# Mutations in a Minibinder against a Histidine Phosphatase Family Protein

The target is a histidine phosphatase family protein from *Thioalkalivibrio denitrificans*.

Target sequence: MTHKRFITCCLLVILAATAGCAPRMWSPEGTTTTVVLVRHTERSMITEELTDAGRARAAALPAAVADLDIVAIYSPDLSRNIDTAAPLALERGLPIIRMPANPDETEVARRLLSDHPGATVLWVGNITNLDRIFAILGGKGPPPVEYGDLYILRVPDSGDSQLVKRHFGE

Starting binder, 81 residues: DFDFEEIEKILEYLFSQNREDIFEYFKKDNLYELKALFKIARKSENPKRKERLLDELRDQLIEVLKFYEKVEKEESSSSSS

Co-folded model of the target and the binder:
Amino acid sequence: MTHKRFITCCLLVILAATAGCAPRMWSPEGTTTTVVLVRHTERSMITEELTDAGRARAAALPAAVADLDIVAIYSPDLSRNIDTAAPLALERGLPIIRMPANPDETEVARRLLSDHPGATVLWVGNITNLDRIFAILGGKGPPPVEYGDLYILRVPDSGDSQLVKRHFGE
Amino acid sequence: DFDFEEIEKILEYLFSQNREDIFEYFKKDNLYELKALFKIARKSENPKRKERLLDELRDQLIEVLKFYEKVEKEESSSSSS
């Protein structure tokens, strides 16, 4: 190991130790990535499954994004999130890309921007992870929090992200 | 209906519980979701949105508290037999 590699490794470890201050991210150079953000739909706090109302709302998601060319669907590995995404995934013939149930929001944001630069991607999140992911992507103000909130965030390669708000289900 | 102060006390009570048998079917992660919803509702500047979020929180807390009551009742019956 050369002196330069050792110093570089120590610097990277120091930067990782400050991970609680994760900076805002942009789309890869020359691209604008569109990130669609929704919360999982209505669920039981006891069974953790979607309610009848939650399933009905999930079935309305495909229509609410019919004009968007979503190429990838991401979700934590939680049945309520997976089941919210399922009607869209089935209609589009897309897999649901499963991330850890308690995901690293910085890693989620990185994949949303970098796996498909310049495309449109979907995160079906939880109230516990949406605030930080929205902020990392350059969202301002409150994240999607109410059932049926549907945020479309255009993340450029520099400067401000642009937000359009929609709703899905009743 | 619970106000914000009452909800905060209920959440503190739920987080203080160290009952593994309750958490077999009701994961502690759901309490973190309730806490996050409470914080967002409290910070909301839109009064109608704030009240809708508060209503969601009330509904979810009622579900959880009814589950706690059911478990407590079943334990009392078992202990007395």
């Amino acid at each position: 190991m050369t002196h330069k590699r050792f110093i570089t490794c120590c610097l990277l470890v120091i930067l990782a130790a400050t991970a609680g201050c994760a900076p805002r991210m942009w789309s890869p150079e020359g691209t604008t990535t569109t990130v669609v953000l929704v919360r999982h739909t209505e669920r039981s706090m006891i069974t953790e499954e979607l309610t009848d109302a939650g399933r009905a709302r999930a079935a309305a998601l495909p229509a609410a994004v019919a004009d968007l060319d979503i190429v990838a669907i991401y979700s934590p590995d939680l049945s309520r999130n997976i089941d919210t995404a399922a009607p869209l995934a089935l209609e589009r013939g897309l897999p649901i890309i499963r991330m850890p149930a308690n995901p690293d929001e910085t890693e989620v944001a990185r994949r949303l921007l970098s796996d498909h630069p310049g495309a449109t991607v979907l995160w079906v999140g939880n109230i516990t992870n949406l605030d930080r992911i929205f902020a990392i992507l350059g969202g301002k103000g409150p994240p999607p929090v109410e059932y049926g909130d549907l945020y479309i965030l255009r993340v450029p390669d520099s400067g401000d992200s642009q937000l359009v708000k929609r709703h899905f289900g009743e | 209906d619970f106000d914000f102060e009452e909800i905060e006390k209920i959440l503190e009570y739920l987080f203080s519980q160290n009952r593994e048998d309750i958490f077999e079917y009701f994961k502690k992660d759901n309490l973190y979701e309730l806490k996050a919803l409470f914080k967002i509702a409290r910070k909301s500047e839109n009064p109608k949105r704030k009240e809708r979020l508060l209503d969601e929180l009330r509904d979810q807390l009622i579900e959880v508290l009814k589950f706690y009551e059911k478990v407590e009742k079943e334990e009392s019956s078992s202990s007395s037999s």

All structures and all effects on binding described here are computed by a prediction model; none has been measured in the laboratory.

1. The first round changes two binder residues of the starting design, the first baseline: N30E+R49V. N30, on helix 3, hydrogen-bonds to the target's R43 and E48 and to the backbone of M45, and packs against M45 and E48. R49, on helix 4, forms salt bridges with the target's E146 and D149, rests against E146 and hydrogen-bonds to the backbone of P143. The double mutant comes out behind in the prediction, so the baseline stands. E30 gains salt bridges with R43 and R80 but sits close to E48, another negative charge, while V49 keeps only packing on E146. The binder's E33 also loses its salt bridges with R39 and R43 and its hydrogen bond to H40. The lost charge pairs probably matter, but the round cannot say which mutation is responsible.

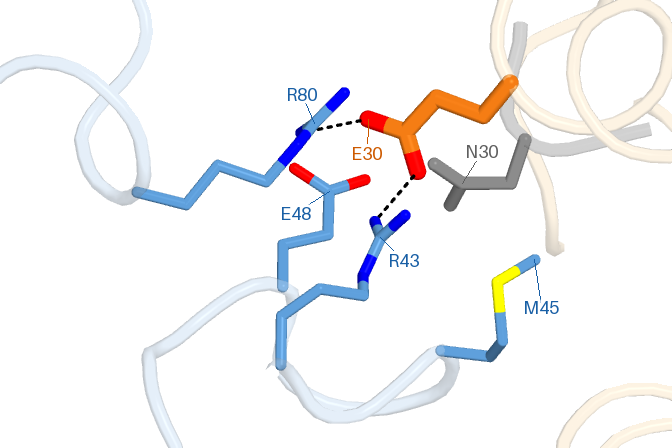
Close-up of N30E, with the old side chain in gray, the new one in orange and the target's R43, M45, E48 and R80 in blue. Throughout, dashed lines are the polar contacts of just the one model drawn; the description keeps to bonds found in a majority of the models.

2. L53K places a positive charge in the middle of helix 4, where the binder's L53 packs against the target's V145 and E146. Binding is predicted to be impaired, and the baseline is unchanged. K53 does form a salt bridge with E146 and a hydrogen bond to the backbone of V145. However, it also lies near the target's R39, which is positive too, and the binder's R49 loses its own salt bridge with E146. A likely reason is that the new charge repels one neighbor and competes for another.

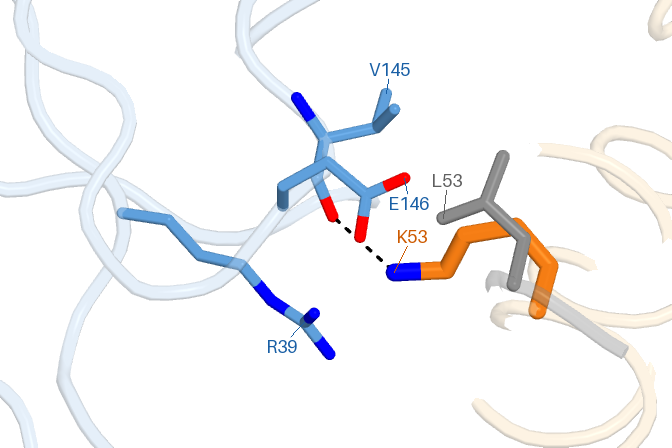
Close-up of L53K with the target's R39, V145 and E146.

3. N30A returns to helix 3, this time alone. It removes the side chain that hydrogen-bonds to the target's R43, E48 and the backbone of M45. The prediction shows no real difference, and N30 stays in the baseline. A30 makes only slight contact with R43 and M45. Nearby, the binder's D29 picks up a salt bridge with R80, though it lies close to the like-charged E48, and A36 now packs on T128. These new contacts may offset the lost hydrogen bonds.

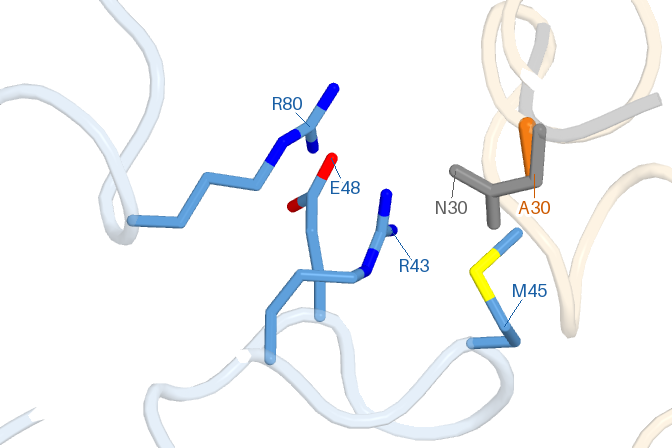
Close-up of N30A with the target's R43, M45, E48 and R80.

4. L53E tests the opposite charge at position 53, again replacing a leucine that packs on the target's V145 and E146. This mutant, too, comes out behind in the prediction and is not carried forward. E53 still packs on V145 but now sits close to E146. Repulsion between the two negative charges is the simplest explanation.

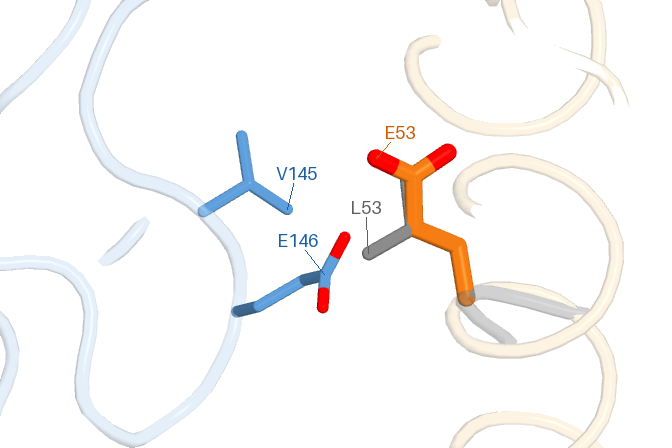
Close-up of L53E with the target's V145 and E146.

5. F67H acts near the end of helix 4, where the binder's F67 packs against the target's I46. Swapping phenylalanine for histidine keeps an aromatic ring but makes it smaller and more polar. Predicted binding is about the same, and the baseline keeps F67. H67 still packs on I46, which probably explains why so little changes.

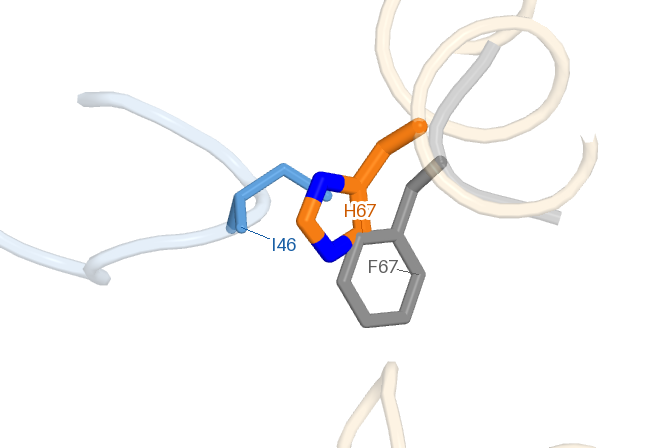
Close-up of F67H with the target's I46.

6. E33Y replaces a helix 3 glutamate with a large, uncharged aromatic residue. The binder's E33 forms salt bridges with three target arginines, R39, R43 and R80, hydrogen-bonds to H40 and packs on I127. The mutant falls far behind in the prediction, and E33 is retained. Y33 packs on M45 and I127 but has no charge to offer the arginines, and this loss is the likely cause. The binder's L37 also stops packing on I127, and Q60 loses its hydrogen bond to Y147.

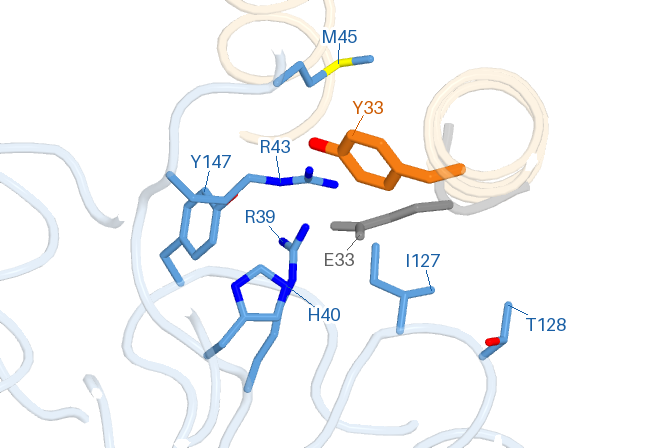
Close-up of E33Y with the target's R39, H40, R43, M45, I127, T128 and Y147.

7. Q60K gives helix 4 a longer, positively charged side chain. The binder's Q60 packs on the target's M45 and hydrogen-bonds to Y147. This mutation is predicted to improve binding, and the design carrying K60 becomes the new baseline. K60 keeps both contacts, yet it lies close to two positive target residues, R39 and R43, and the binder's E33 loses its hydrogen bond to H40 and its salt bridge with R80. The listed contacts therefore do not explain the gain.

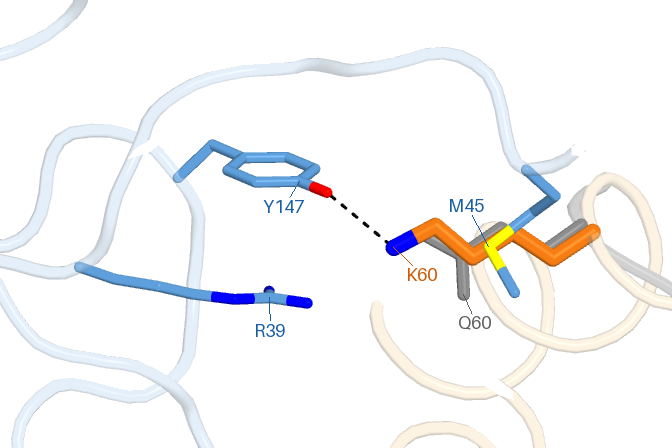
Close-up of Q60K with the target's R39, M45 and Y147.

8. F4D exchanges a bulky hydrophobic residue for a small acid on helix 1 of the binder. F4 has no steady contact with the target. The mutant ranks level with the baseline, which is kept. D4 does not touch the target either, so the interface gives little reason to expect a change.

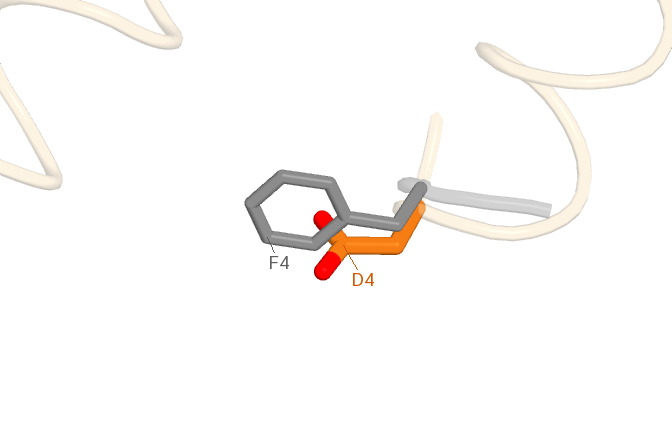
Close-up of F4D, with no target residue close enough to be drawn.

9. F67M revisits the position that packs on the target's I46, now in the K60 baseline. Methionine is hydrophobic like phenylalanine, but flexible and not aromatic. Once more the prediction barely moves, and F67 remains. M67 still packs on I46, which suggests that this contact does not depend on an aromatic ring.

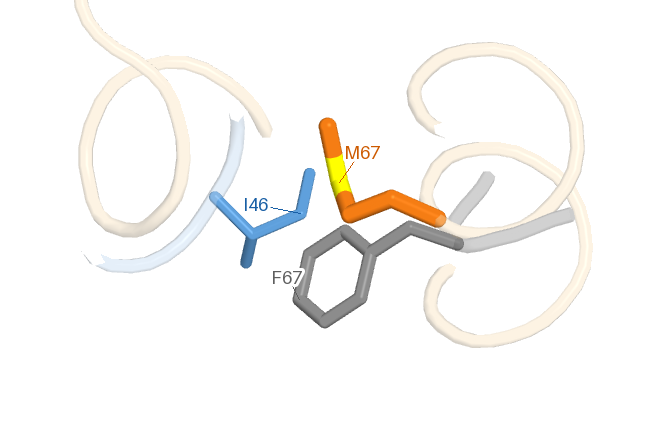
Close-up of F67M with the target's I46.

10. R49Q removes a positive charge from helix 4 while keeping a polar side chain. In the current baseline, the binder's R49 packs on the target's E146 and forms a salt bridge with it. The two designs are predicted to bind about equally well, and R49 stays. Q49 also packs on E146 and replaces the salt bridge with a hydrogen bond, which may be enough to hold this edge of the interface.

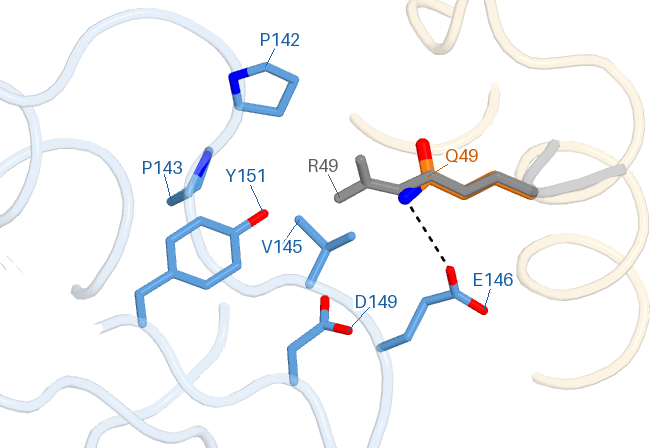
Close-up of R49Q with the target's P142, P143, V145, E146, D149 and Y151.

11. L53V trims the leucine that packs on the target's V145 and E146 to a smaller hydrophobic residue. No clear change is predicted, and the baseline keeps L53. V53 only grazes V145 and E146, and the binder's R49 no longer packs on E146. Since this loss of packing costs little, charge is the likelier problem with the lysine and glutamate tried here earlier.

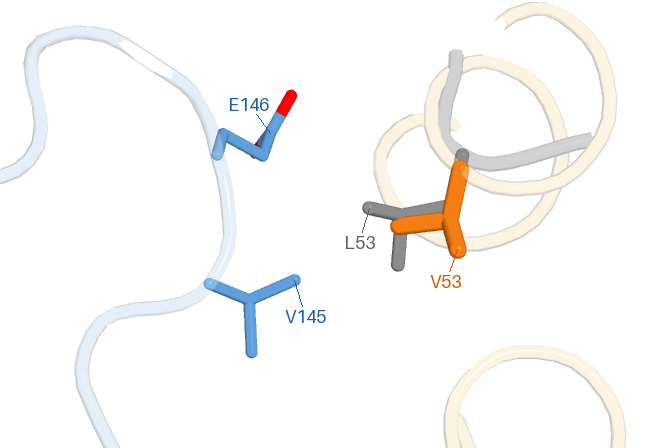
Close-up of L53V with the target's V145 and E146.

12. F15E puts a negative charge on helix 1, where the binder's F15 has no steady contact with the target. The outcome is again a near tie, and F15 is kept. E15 makes no target contact, in keeping with a position away from the interface.

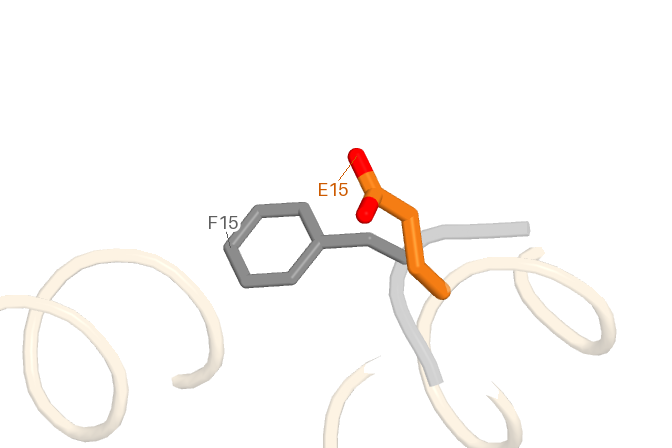
Close-up of F15E, with no target residue close enough to be drawn.

13. S16N+I40Q pairs a mutation on helix 1 with one on helix 3. The binder's S16 does not touch the target, whereas I40 packs on the target's I127 and V145. The pair comes out ahead in the prediction, and both mutations enter the baseline. N16 still makes no contact. Q40 keeps the packing of I40 and adds a hydrogen bond to D131, while the binder's K43 gains a salt bridge with the same aspartate and A36 packs on I127 and T128. In exchange, R49 loses its packing on E146 and L53 its packing on V145. The new polar contacts at D131 are a plausible reason, but the two mutations are never tested apart.

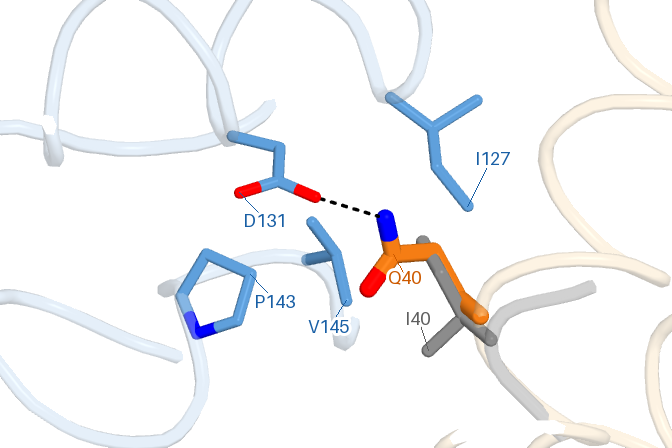
Close-up of I40Q with the target's I127, D131, P143 and V145.

14. K48A+D55K changes two charged residues on helix 4 of the binder, neither of which has a steady target contact. The double mutant is predicted to perform about as well as the baseline, which stands. A48 and K55 leave the target untouched as well, so a near tie is unsurprising.

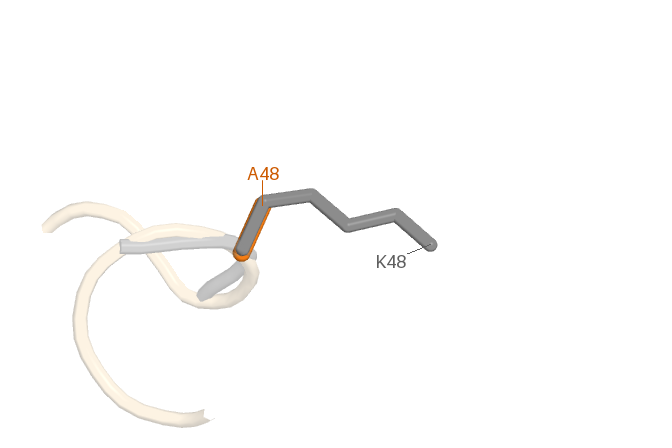
Close-up of K48A, with no target residue close enough to be drawn.

15. E56R reverses a charge on helix 4. The binder's E56 forms a salt bridge with the target's R39 and packs on Y147. Predicted binding is strongly impaired, and E56 stays. R56 still packs on Y147, but arginine cannot pair with R39 as an acid does, since both are positive. That lost pairing is the likely reason.

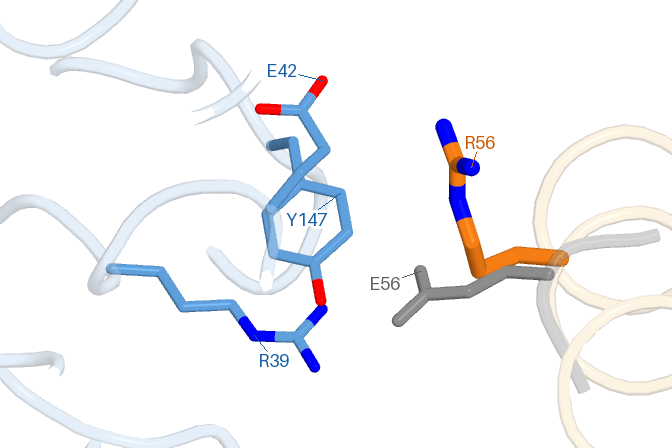
Close-up of E56R with the target's R39, E42 and Y147.

16. K43H+E56I alters two charged binder residues at once. K43, on helix 3, forms a salt bridge with the target's D131; E56 pairs with R39 and packs on Y147. The double mutant lands far behind the baseline and is dropped. H43 has no steady target contact, I56 keeps only the packing on Y147, and the binder's Q40 loses its hydrogen bond to D131. Losing salt bridges probably hurts, though the round does not divide the blame.

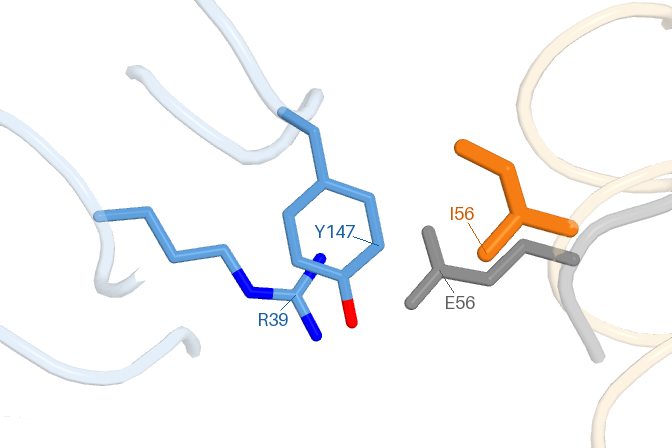
Close-up of E56I with the target's R39 and Y147.

17. N46D adds a negative charge in a binder loop, at a residue with no steady target contact. The mutant and the baseline are predicted to be nearly equal, and N46 remains. D46 does not reach the target either.

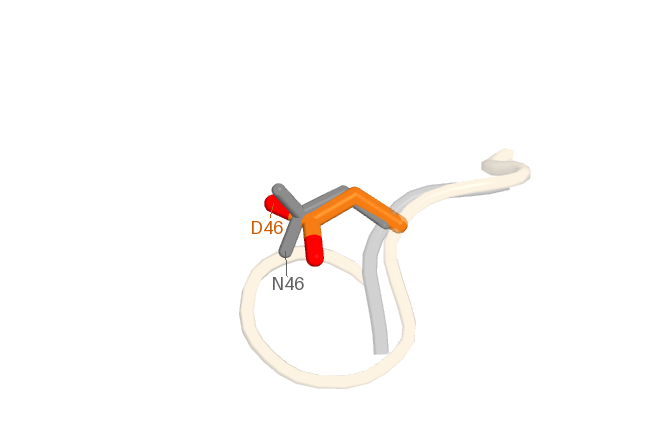
Close-up of N46D, with no target residue close enough to be drawn.

18. F23A shortens a phenylalanine on helix 2 that has no steady contact with the target. It, too, makes no appreciable difference in the prediction, and F23 is kept. A23 likewise stays clear of the target.

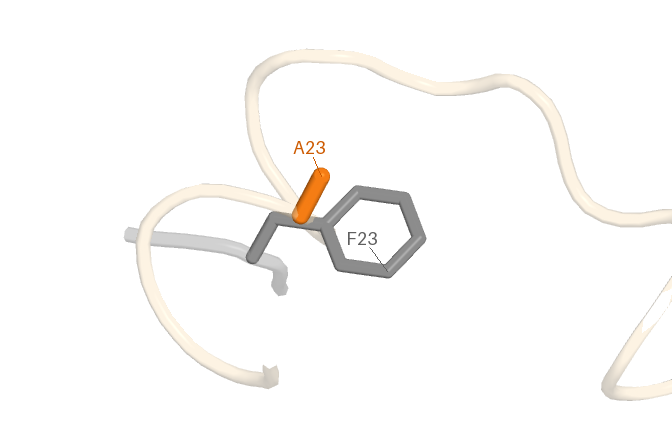
Close-up of F23A, with no target residue close enough to be drawn.

The best design overall is therefore the starting binder with Q60K, S16N and I40Q. It ranks ahead of the start, and the model is confident in its predicted interface.

Final binder sequence: DFDFEEIEKILEYLFNQNREDIFEYFKKDNLYELKALFKQARKSENPKRKERLLDELRDKLIEVLKFYEKVEKEESSSSSS

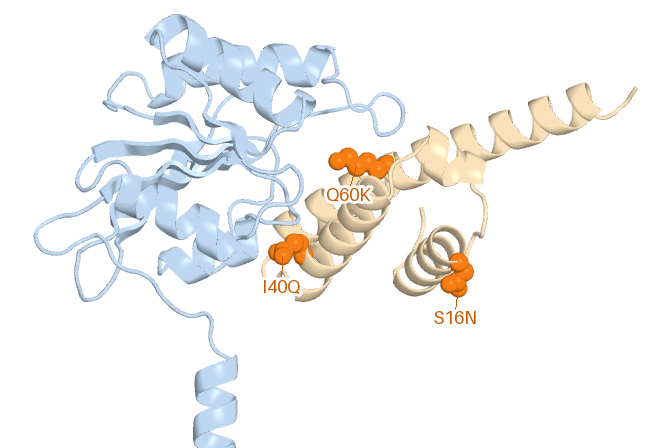
The whole final complex, with the target in pale blue, the binder in pale orange and the side chains that differ from the start as orange spheres.

The predictions favor a binder that meets this target's arginines with acids. E33 faces R39 and R43, and E56 faces R39. Replacing E33 with tyrosine or E56 with arginine is costly even though some packing survives, and isoleucine at 56 fares just as badly in a pair with K43H. Near the target's D131, glutamine at 40 and lysine at 43 look suitable, although I40Q is tested only alongside S16N, and K43H only alongside E56I.

Position 53 is best left uncharged: leucine and valine rank alike, while lysine and glutamate both fall behind. Position 67 accepts phenylalanine, histidine or methionine, all of which pack on I46. At 49, arginine and glutamine both engage E146 and rank alike. Position 30 tolerates alanine; glutamate there is doubtful, having been tried only together with R49V. Lysine at 60 is favored over glutamine, for reasons the contacts leave open.

Several other binder residues appear in the final interface but are never mutated: L34 and V64 pack on M45, L37 packs on I127, and E63 hydrogen-bonds to S44 and the backbone of M45. Keeping them is sensible but untested. Mutations away from the target mostly change little, so the predictions favor spending effort on the contact positions. Whether any of these designs really binds remains unknown.